Student: The binder covers a largely helical face of its target, plus a neighbouring strand and loops. The target is a class I SAM-dependent methyltransferase from the Parcubacteria group.

Target sequence: MKIRSNKAWSTHMPMLIKCVQMSDGPVLEIGSGLFSTSLLHWLCYEKGRKLITYENNLDYFSFAKSFQSRNHRIRFIKDWDEIDTEAKMHWSVVLIDHTPEERRKIDAIRLKDKADYIIIHDTDCESKYGFDEVWPHFKYRYDWRGCRPWTTVVSNFKDVSKIEKPNITK

Starting minibinder: MAERYEEDLQALADFIRARRERIRRMRDREGRRRRRQERTFLALLEDALEPMREGVRELAREERRRR

The predicted pose of the binder on its target:
């Protein structure tokens, strides 16, 4: 079965590019996609940044494998609990966009002390996915609500309120 | 609010434009398969851009009516 294109799956791209450009270091994608995997690949490829993509769906995994390179590893995973969260690994950017969607809150909280920026997609589905349980675990939060689905950036290390407004003075 | 979202979408548009320009320059140094792959996905990203711009424009109009 081939993956389908849906414009709703593109709305995290503005926050993906901003957070990657504001940071240095490894990037973690949890849940691949037509838009996120390609954008992150090329953002990281240009700078030689490590990028790891985890995917539990075989069709999406097959698509994502086309990006495998020296700096971008694509991993198939059946159990999200097995994502390597070793204490010594610190991510610059983590994207949370995987299925089942109820896992998104769990894995965001698991990574709260292991990433500078955690980007969570579909945050206008708060009651359905339990995202209200996520926010108390983070010191900083920024909501990008330019389009639905919404995207939220959380951090315990970086004041993400600076994402709210680009530097206007040049 | 809508203005900052417009700026964020412009940054994405700038990224796409910059990568298209880079592909043109790297044509002889990179493999044909990789150039085709990137070109394909840049087109996909670009196709998603206008619907997002329309969404933000609608938000901007809504903000003006509430003023």

What does that surface offer?

Tutor: The target has a nonpolar stretch around M13, F35, L39 and W42, with H41, Y45 and E46 at one end and K18 and W144 toward the other. The binder lays two helices across it. All structures and outcomes here are model predictions, plausible but untested by experiment.

Student: The first trial is D8E/R34I. Binder D8 forms a salt bridge with target K18 and hydrogen-bonds to W144; binder R34 hydrogen-bonds to target H41 and touches Y45. Does this improve binding?

Tutor: No, predicted binding is worse. E8 keeps those partners and adds target M15 and Y142, while I34 only touches target W42. Losing the H41 bond may outweigh the gains, though either edit could be responsible.

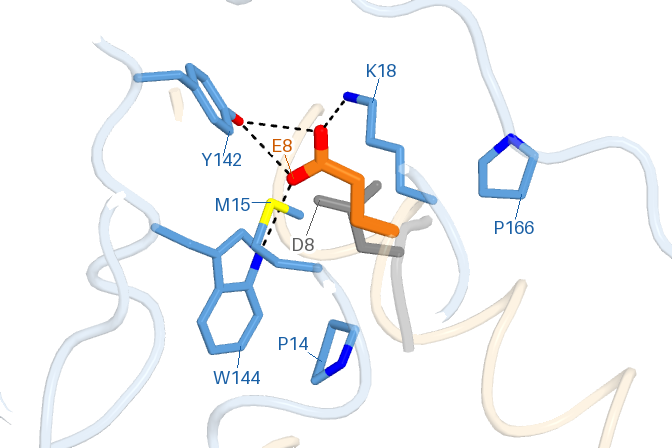
D8E near target K18, Y142 and W144, with the old side chain gray, the new one orange and target residues blue. Here and below, any dashes link polar atoms that lie close in one sampled model; the text goes by what most predictions agree on, which may be fewer bonds.

Student: Back on the starting design, take Y5M/E7M/R34L/L44M. Y5 lies against target W144, R145 and G146, hydrogen-bonding to the R145 backbone. E7 touches target P166, R34 bonds to H41, and L44 meets target L34 and F35. What outcome is expected?

Tutor: Probably much diminished binding. M5 and M44 keep their neighbours, M7 has no lasting contact, and L34 rests on target W42 and Y45. The bonds to R145 and H41 disappear, suggesting that greasy contact alone is a poor substitute.

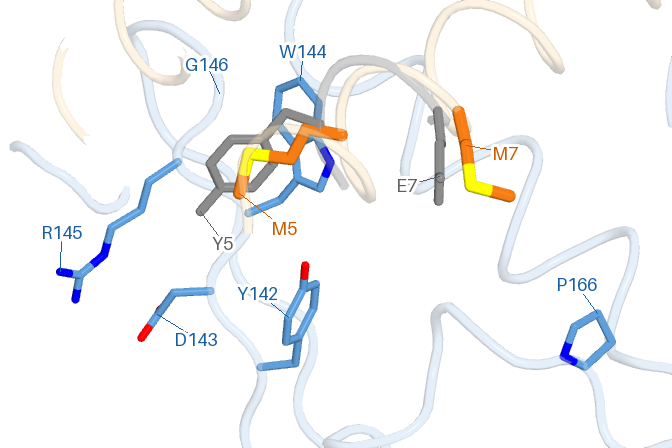
Y5M and E7M near target W144, R145, G146 and P166.

Student: In R4A/D8V/E30V/V56W, R4 and D8 pair with target E164 and K18, E30 in the binder's loop grazes target Y45, and V56 touches target G146. What is the impact on binding strength?

Tutor: Predicted strength falls sharply, and the model cannot place the binder reliably. Removing the charges behind both salt bridges is a plausible cause, as is the bulky tryptophan.

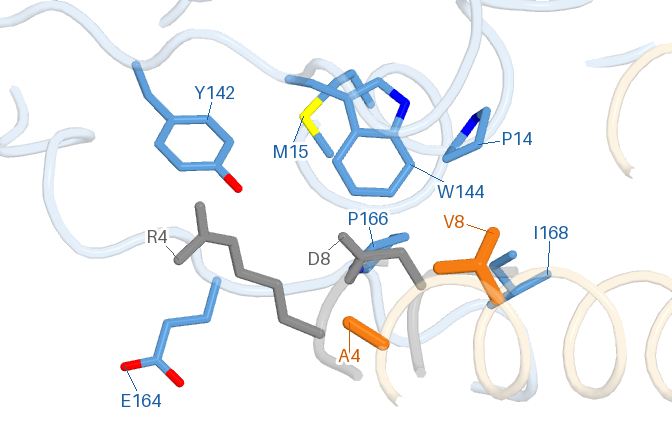
D8V and R4A near target W144, E164 and P166.

Student: Y5N/D8E changes the tyrosine and aspartate that both lean on target W144. Should we expect improvement?

Tutor: No, expect a steep decline, with no dependable binding arrangement. E8 allowed one earlier, so I suspect N5, which is small and polar where a ring used to be.

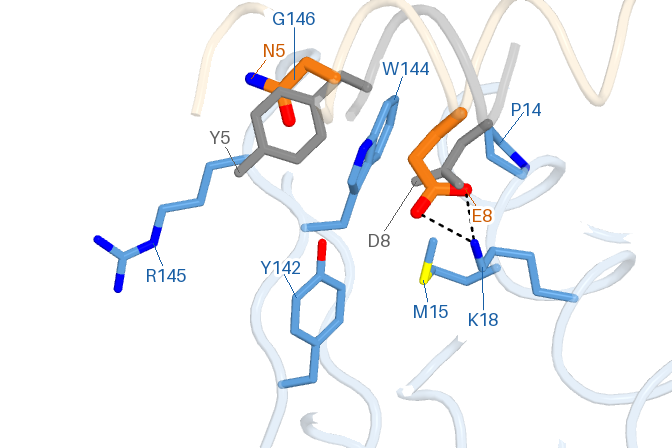
D8E and Y5N near target K18, W144 and R145.

Student: Consider R22L/E38K/L45M/M52A. R22 pairs with target E46 and E38 lies on W42. L45 touches target M13, F35 and L39; M52 touches T11, P14 and C147. Is the binder less effective?

Tutor: Yes, far less in the prediction, and its position becomes uncertain. The set removes a salt bridge, reverses a charge and shrinks a nonpolar side chain, so blame is hard to assign.

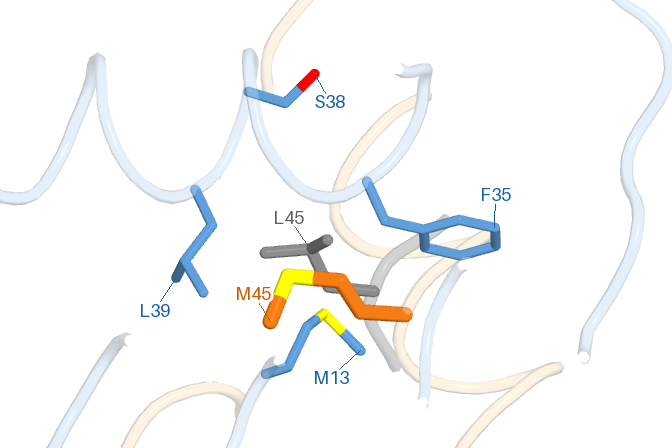
L45M near target M13, F35 and L39.

Student: Y5L/R34L replaces the ring beside target W144 and the arginine bonded to target H41. Does it improve binding?

Tutor: No, modelled binding is much worse, without a trustworthy placement. Leucine side chains cannot hydrogen-bond, so both ends of the interface may loosen together.

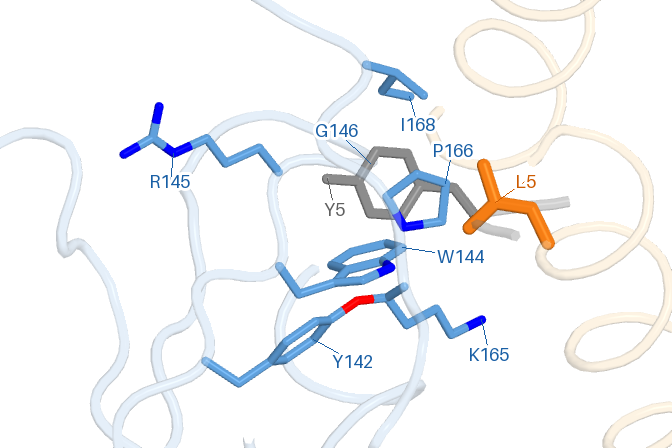
Y5L near target W144, R145 and G146.

Student: What is the expected outcome of D8F/E38K? D8 engages target K18 and W144, and E38 rests on target W42.

Tutor: Probably far weaker binding; no convincing complex emerges. Phenylalanine cannot pair with K18 and may crowd the site, though the charge reversal at binder position 38 could also matter.

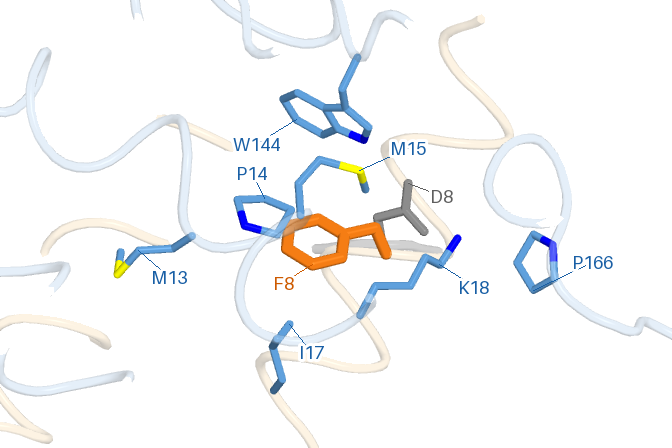
D8F, with the variant laid onto the earlier design's pose, near target P14, K18 and W144.

Student: Next is Y5F/Q37D/L45I/M52Q. Y5 sits by target W144, Q37 hydrogen-bonds to target S66 and touches F67, and L45 and M52 cover target M13 and P14 respectively. What happens to binding strength?

Tutor: The computed strength drops greatly, and the binder finds no reliable position. Even similar residues differ in reach, branching and polarity, and those differences may add up.

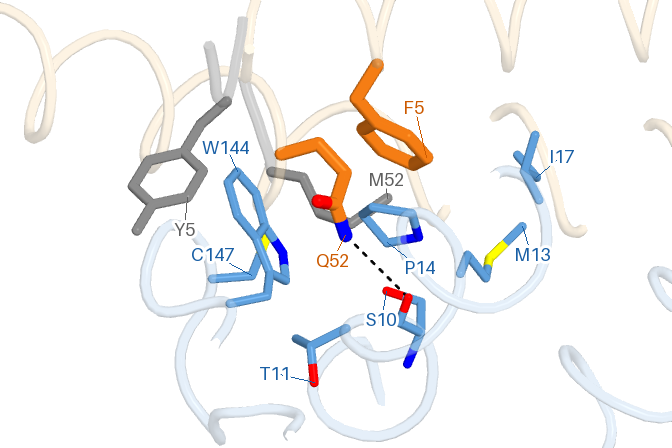
M52Q and Y5F near target T11, P14, W144 and C147.

Student: With F15Y/E38A, should we expect improvement? F15 nestles among target I17, L39, W42 and L43, and E38 touches W42.

Tutor: Yes, improvement is expected, and this becomes the best design so far. Y15 keeps most of that packing and adds a hydrogen bond to target E46, while A38 still touches W42. The hydroxyl may help, as may removing a charge beside the tryptophan.

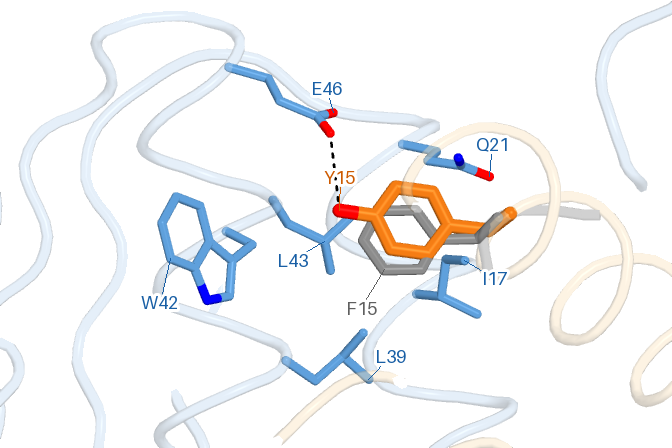
F15Y near target I17, L39, L43 and E46.

Student: Building on that, Y5P/R34V replaces the residues contacting target W144 to G146 and target H41. Is the binder less effective?

Tutor: Yes, it is predicted to be less effective. P5 retains only G146, and V34 touches target W42 instead of bonding to H41. Proline lacks the aromatic face and can disturb a helix, which probably contributes.

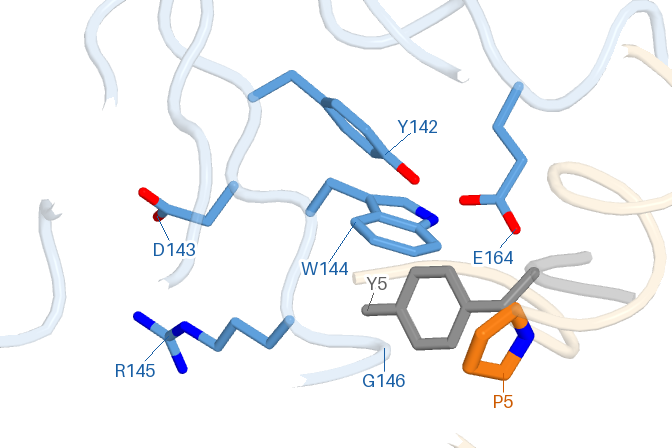
Y5P near target W144, R145 and G146.

Student: In L9Q/A38R, L9 touches target W144 and A38 touches target W42. Does the pair improve binding?

Tutor: No, predicted binding is far worse, and the placement is unreliable. Both edits put polar groups where nonpolar ones meet a tryptophan, which may be costly.

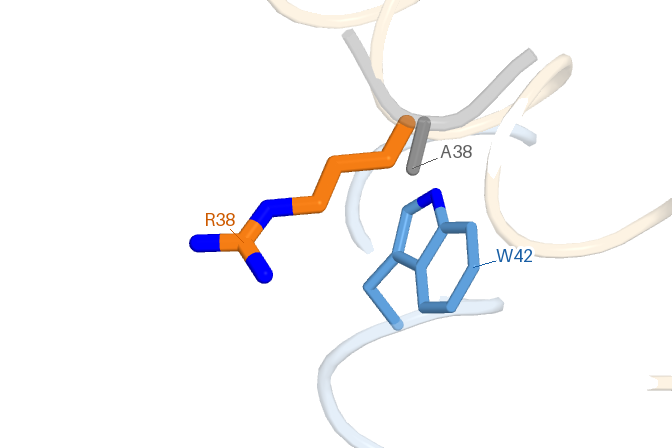
A38R beside target W42.

Student: Take L9F/E30K/Q37L/M52T. L9 touches target W144, E30 now hydrogen-bonds to Y45, Q37 bonds to S66, and M52 meets P14 and C147. What outcome is expected?

Tutor: Probably much poorer binding, with no well-defined complex. Leucine cannot make Q37's side-chain bonds and threonine lacks methionine's reach, but these causes cannot be separated.

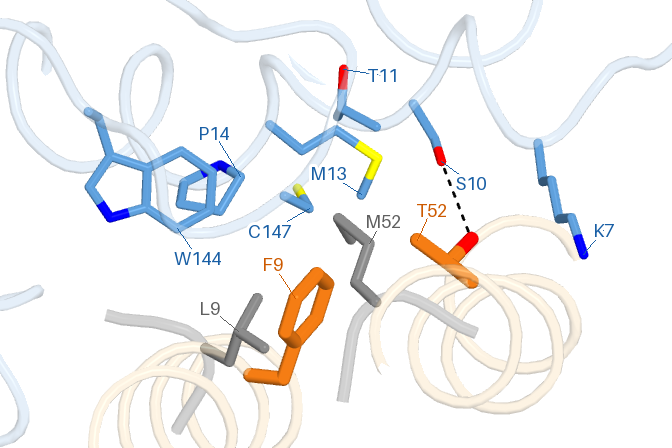
M52T and L9F near target P14, W144 and C147.

Student: What is the impact of D47Y/V56Y? D47 has no persistent target contact, and V56 touches target G146.

Tutor: Binding strength is predicted to decrease greatly. Y47 reaches target I3 and R4, but Y56 only brushes G146 and C147. Binder Y5 and Y15 lose their hydrogen bonds to target R145 and E46, so the new rings may shift the whole binder.

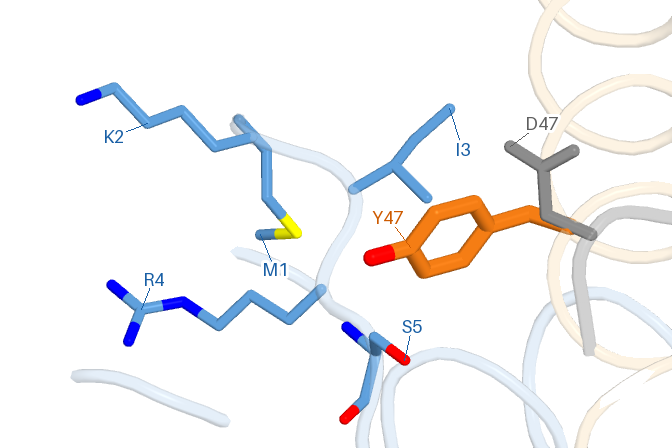
D47Y near target I3 and R4.

Student: In P51F/V56I, P51 touches target K7 and V56 touches target G146. Should we expect improvement?

Tutor: Yes, the model expects a gain, so both edits join the best design so far. F51 spreads over target K7, A8 and T11, and I56 stays on G146. Binder Y5 trades its R145 bond for a backbone bond to W144, and D8 gains one to target Y142. Broader packing and removing a proline from the helix are both plausible reasons.

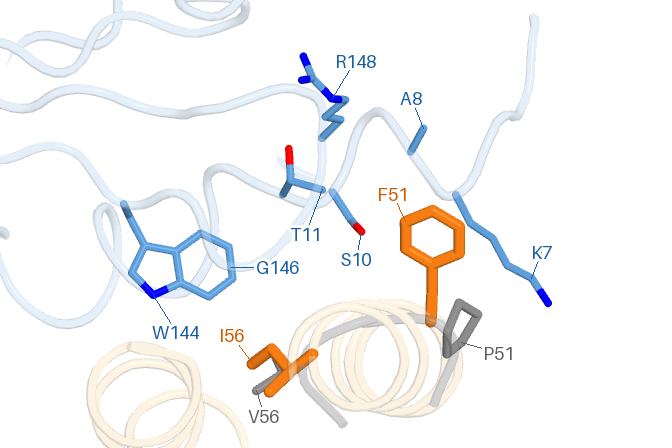
P51F and V56I near target K7, A8, T11 and G146.

Student: From there, consider R19M/E21A/E30Y/R34K. R19 touches target W42 and pairs with E46. E21 and E30 have no stable contacts here, and R34 bonds to target H41 and touches W42 and Y45. Is the binder less effective?

Tutor: No, it is predicted to be more effective, and these edits are carried forward. M19 keeps W42 but loses the salt bridge, A21 stays unengaged, and K34 preserves arginine's contacts. Y30 lies against target Y45 and hydrogen-bonds to E46, a likely contributor, although it is never tried alone.

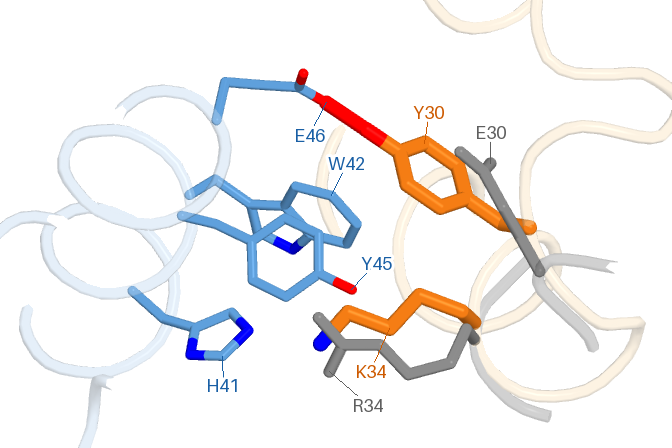
R34K and E30Y near target H41, W42, Y45 and E46.

Student: Does Y5L/E7R/K34W/A38W improve binding? Y5 covers target W144 to G146, E7 has no firm partner, K34 bonds to target H41, and A38 touches W42.

Tutor: No, computed binding is far worse. L5 loses target R145 and the backbone bond to W144, and R7 only skims target K165. Both new tryptophans touch W42, with W34 also reaching F67, but the H41 bond goes. Added bulk apparently cannot make up for those losses.

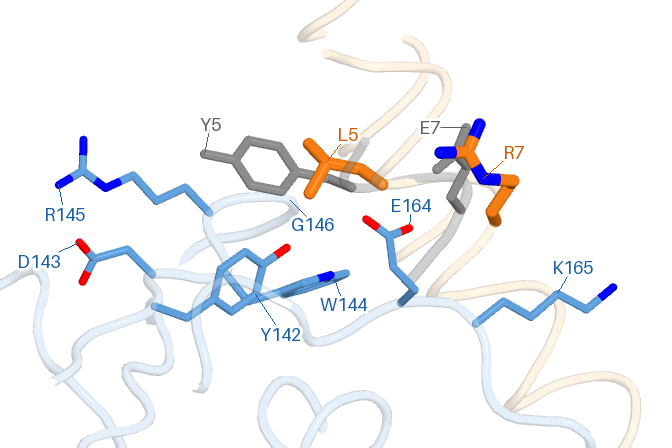
Y5L and E7R near target W144, G146 and K165.

Student: What is expected of K34D/L44V? K34 contacts target H41, W42 and Y45, and L44 contacts target L34 and F35.

Tutor: Probably diminished binding. D34 scarcely reaches W42, V44 keeps only F35, and binder A48 loses F35. Both replacements seem too short to cover the same surface.

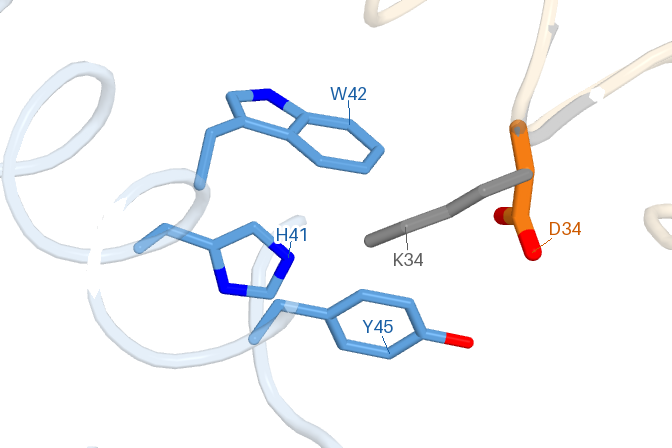
K34D near target H41, W42 and Y45.

Student: And the impact of F41L/A48G? F41 now sits against target S38, L39 and W42, and A48 against F35.

Tutor: Predicted strength is essentially unaffected, so the edits are not kept. L41 meets the same residues, while G48 leaves F35 and lightly touches target S10 and M13. A ring seems unnecessary at binder position 41.

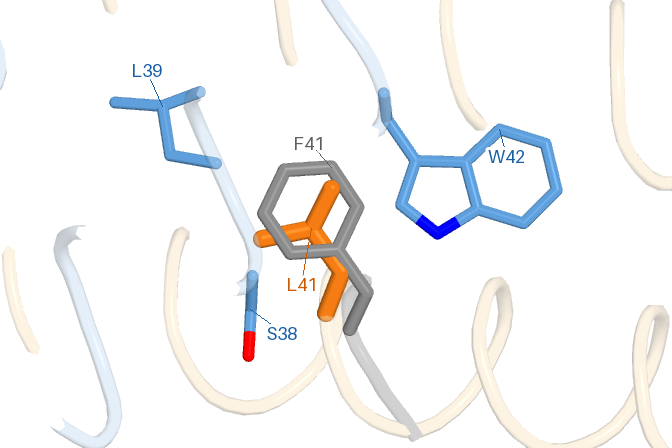
F41L near target S38, L39 and W42.

Student: Which design is best overall?

Tutor: The one carrying F15Y/R19M/E21A/E30Y/R34K/E38A/P51F/V56I. It is predicted to bind far better than the start, with a confidently modelled interface.

Final sequence: MAERYEEDLQALADYIRAMRARIRRMRDRYGRRKRRQARTFLALLEDALEFMREGIRELAREERRRR

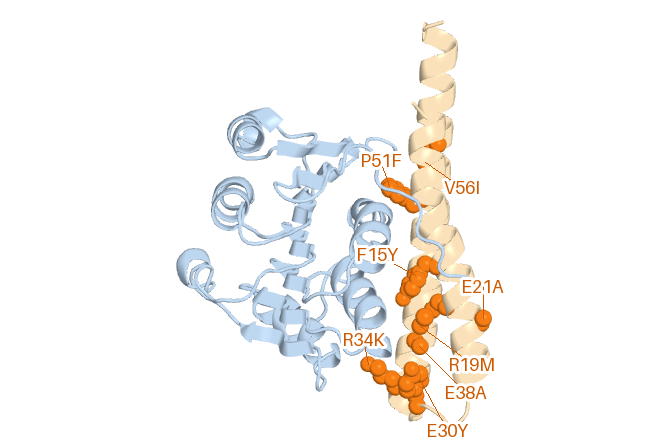
The whole final complex, with the target pale blue, the binder pale orange and side chains that differ from the start as orange spheres.

Student: So what does this target want from a binder?

Tutor: Edits always come in groups, so each preference is an inference. At one end, the predictions favor binder Y5 against target W144 to G146, and D8 bonding to target K18, Y142 and W144. Every set changing either fares worse.

In the middle, they favor nonpolar packing from binder L12, Y15, F41, L44 and L45 on target M13, I17, F35 and L39, with leucine tolerated at 41. Y15's bond to E46 is absent from the final model, so its packing is the steadier feature. Binder F51, M52 and I56 extend the coverage over target K7, T11, P14 and G146.

At the other end, they favor a long hydrogen-bond donor, lysine or arginine, at binder position 34 for target H41. Binder Y30 and R22 engage target E46, Q37 bonds to the backbone of target S66, and M19 and a small A38 suit target W42.

The predictions argue against nonpolar residues at binder positions 8 and 34, positive or bulky ones at 38, large rings at 56, and shortening L44 or M52.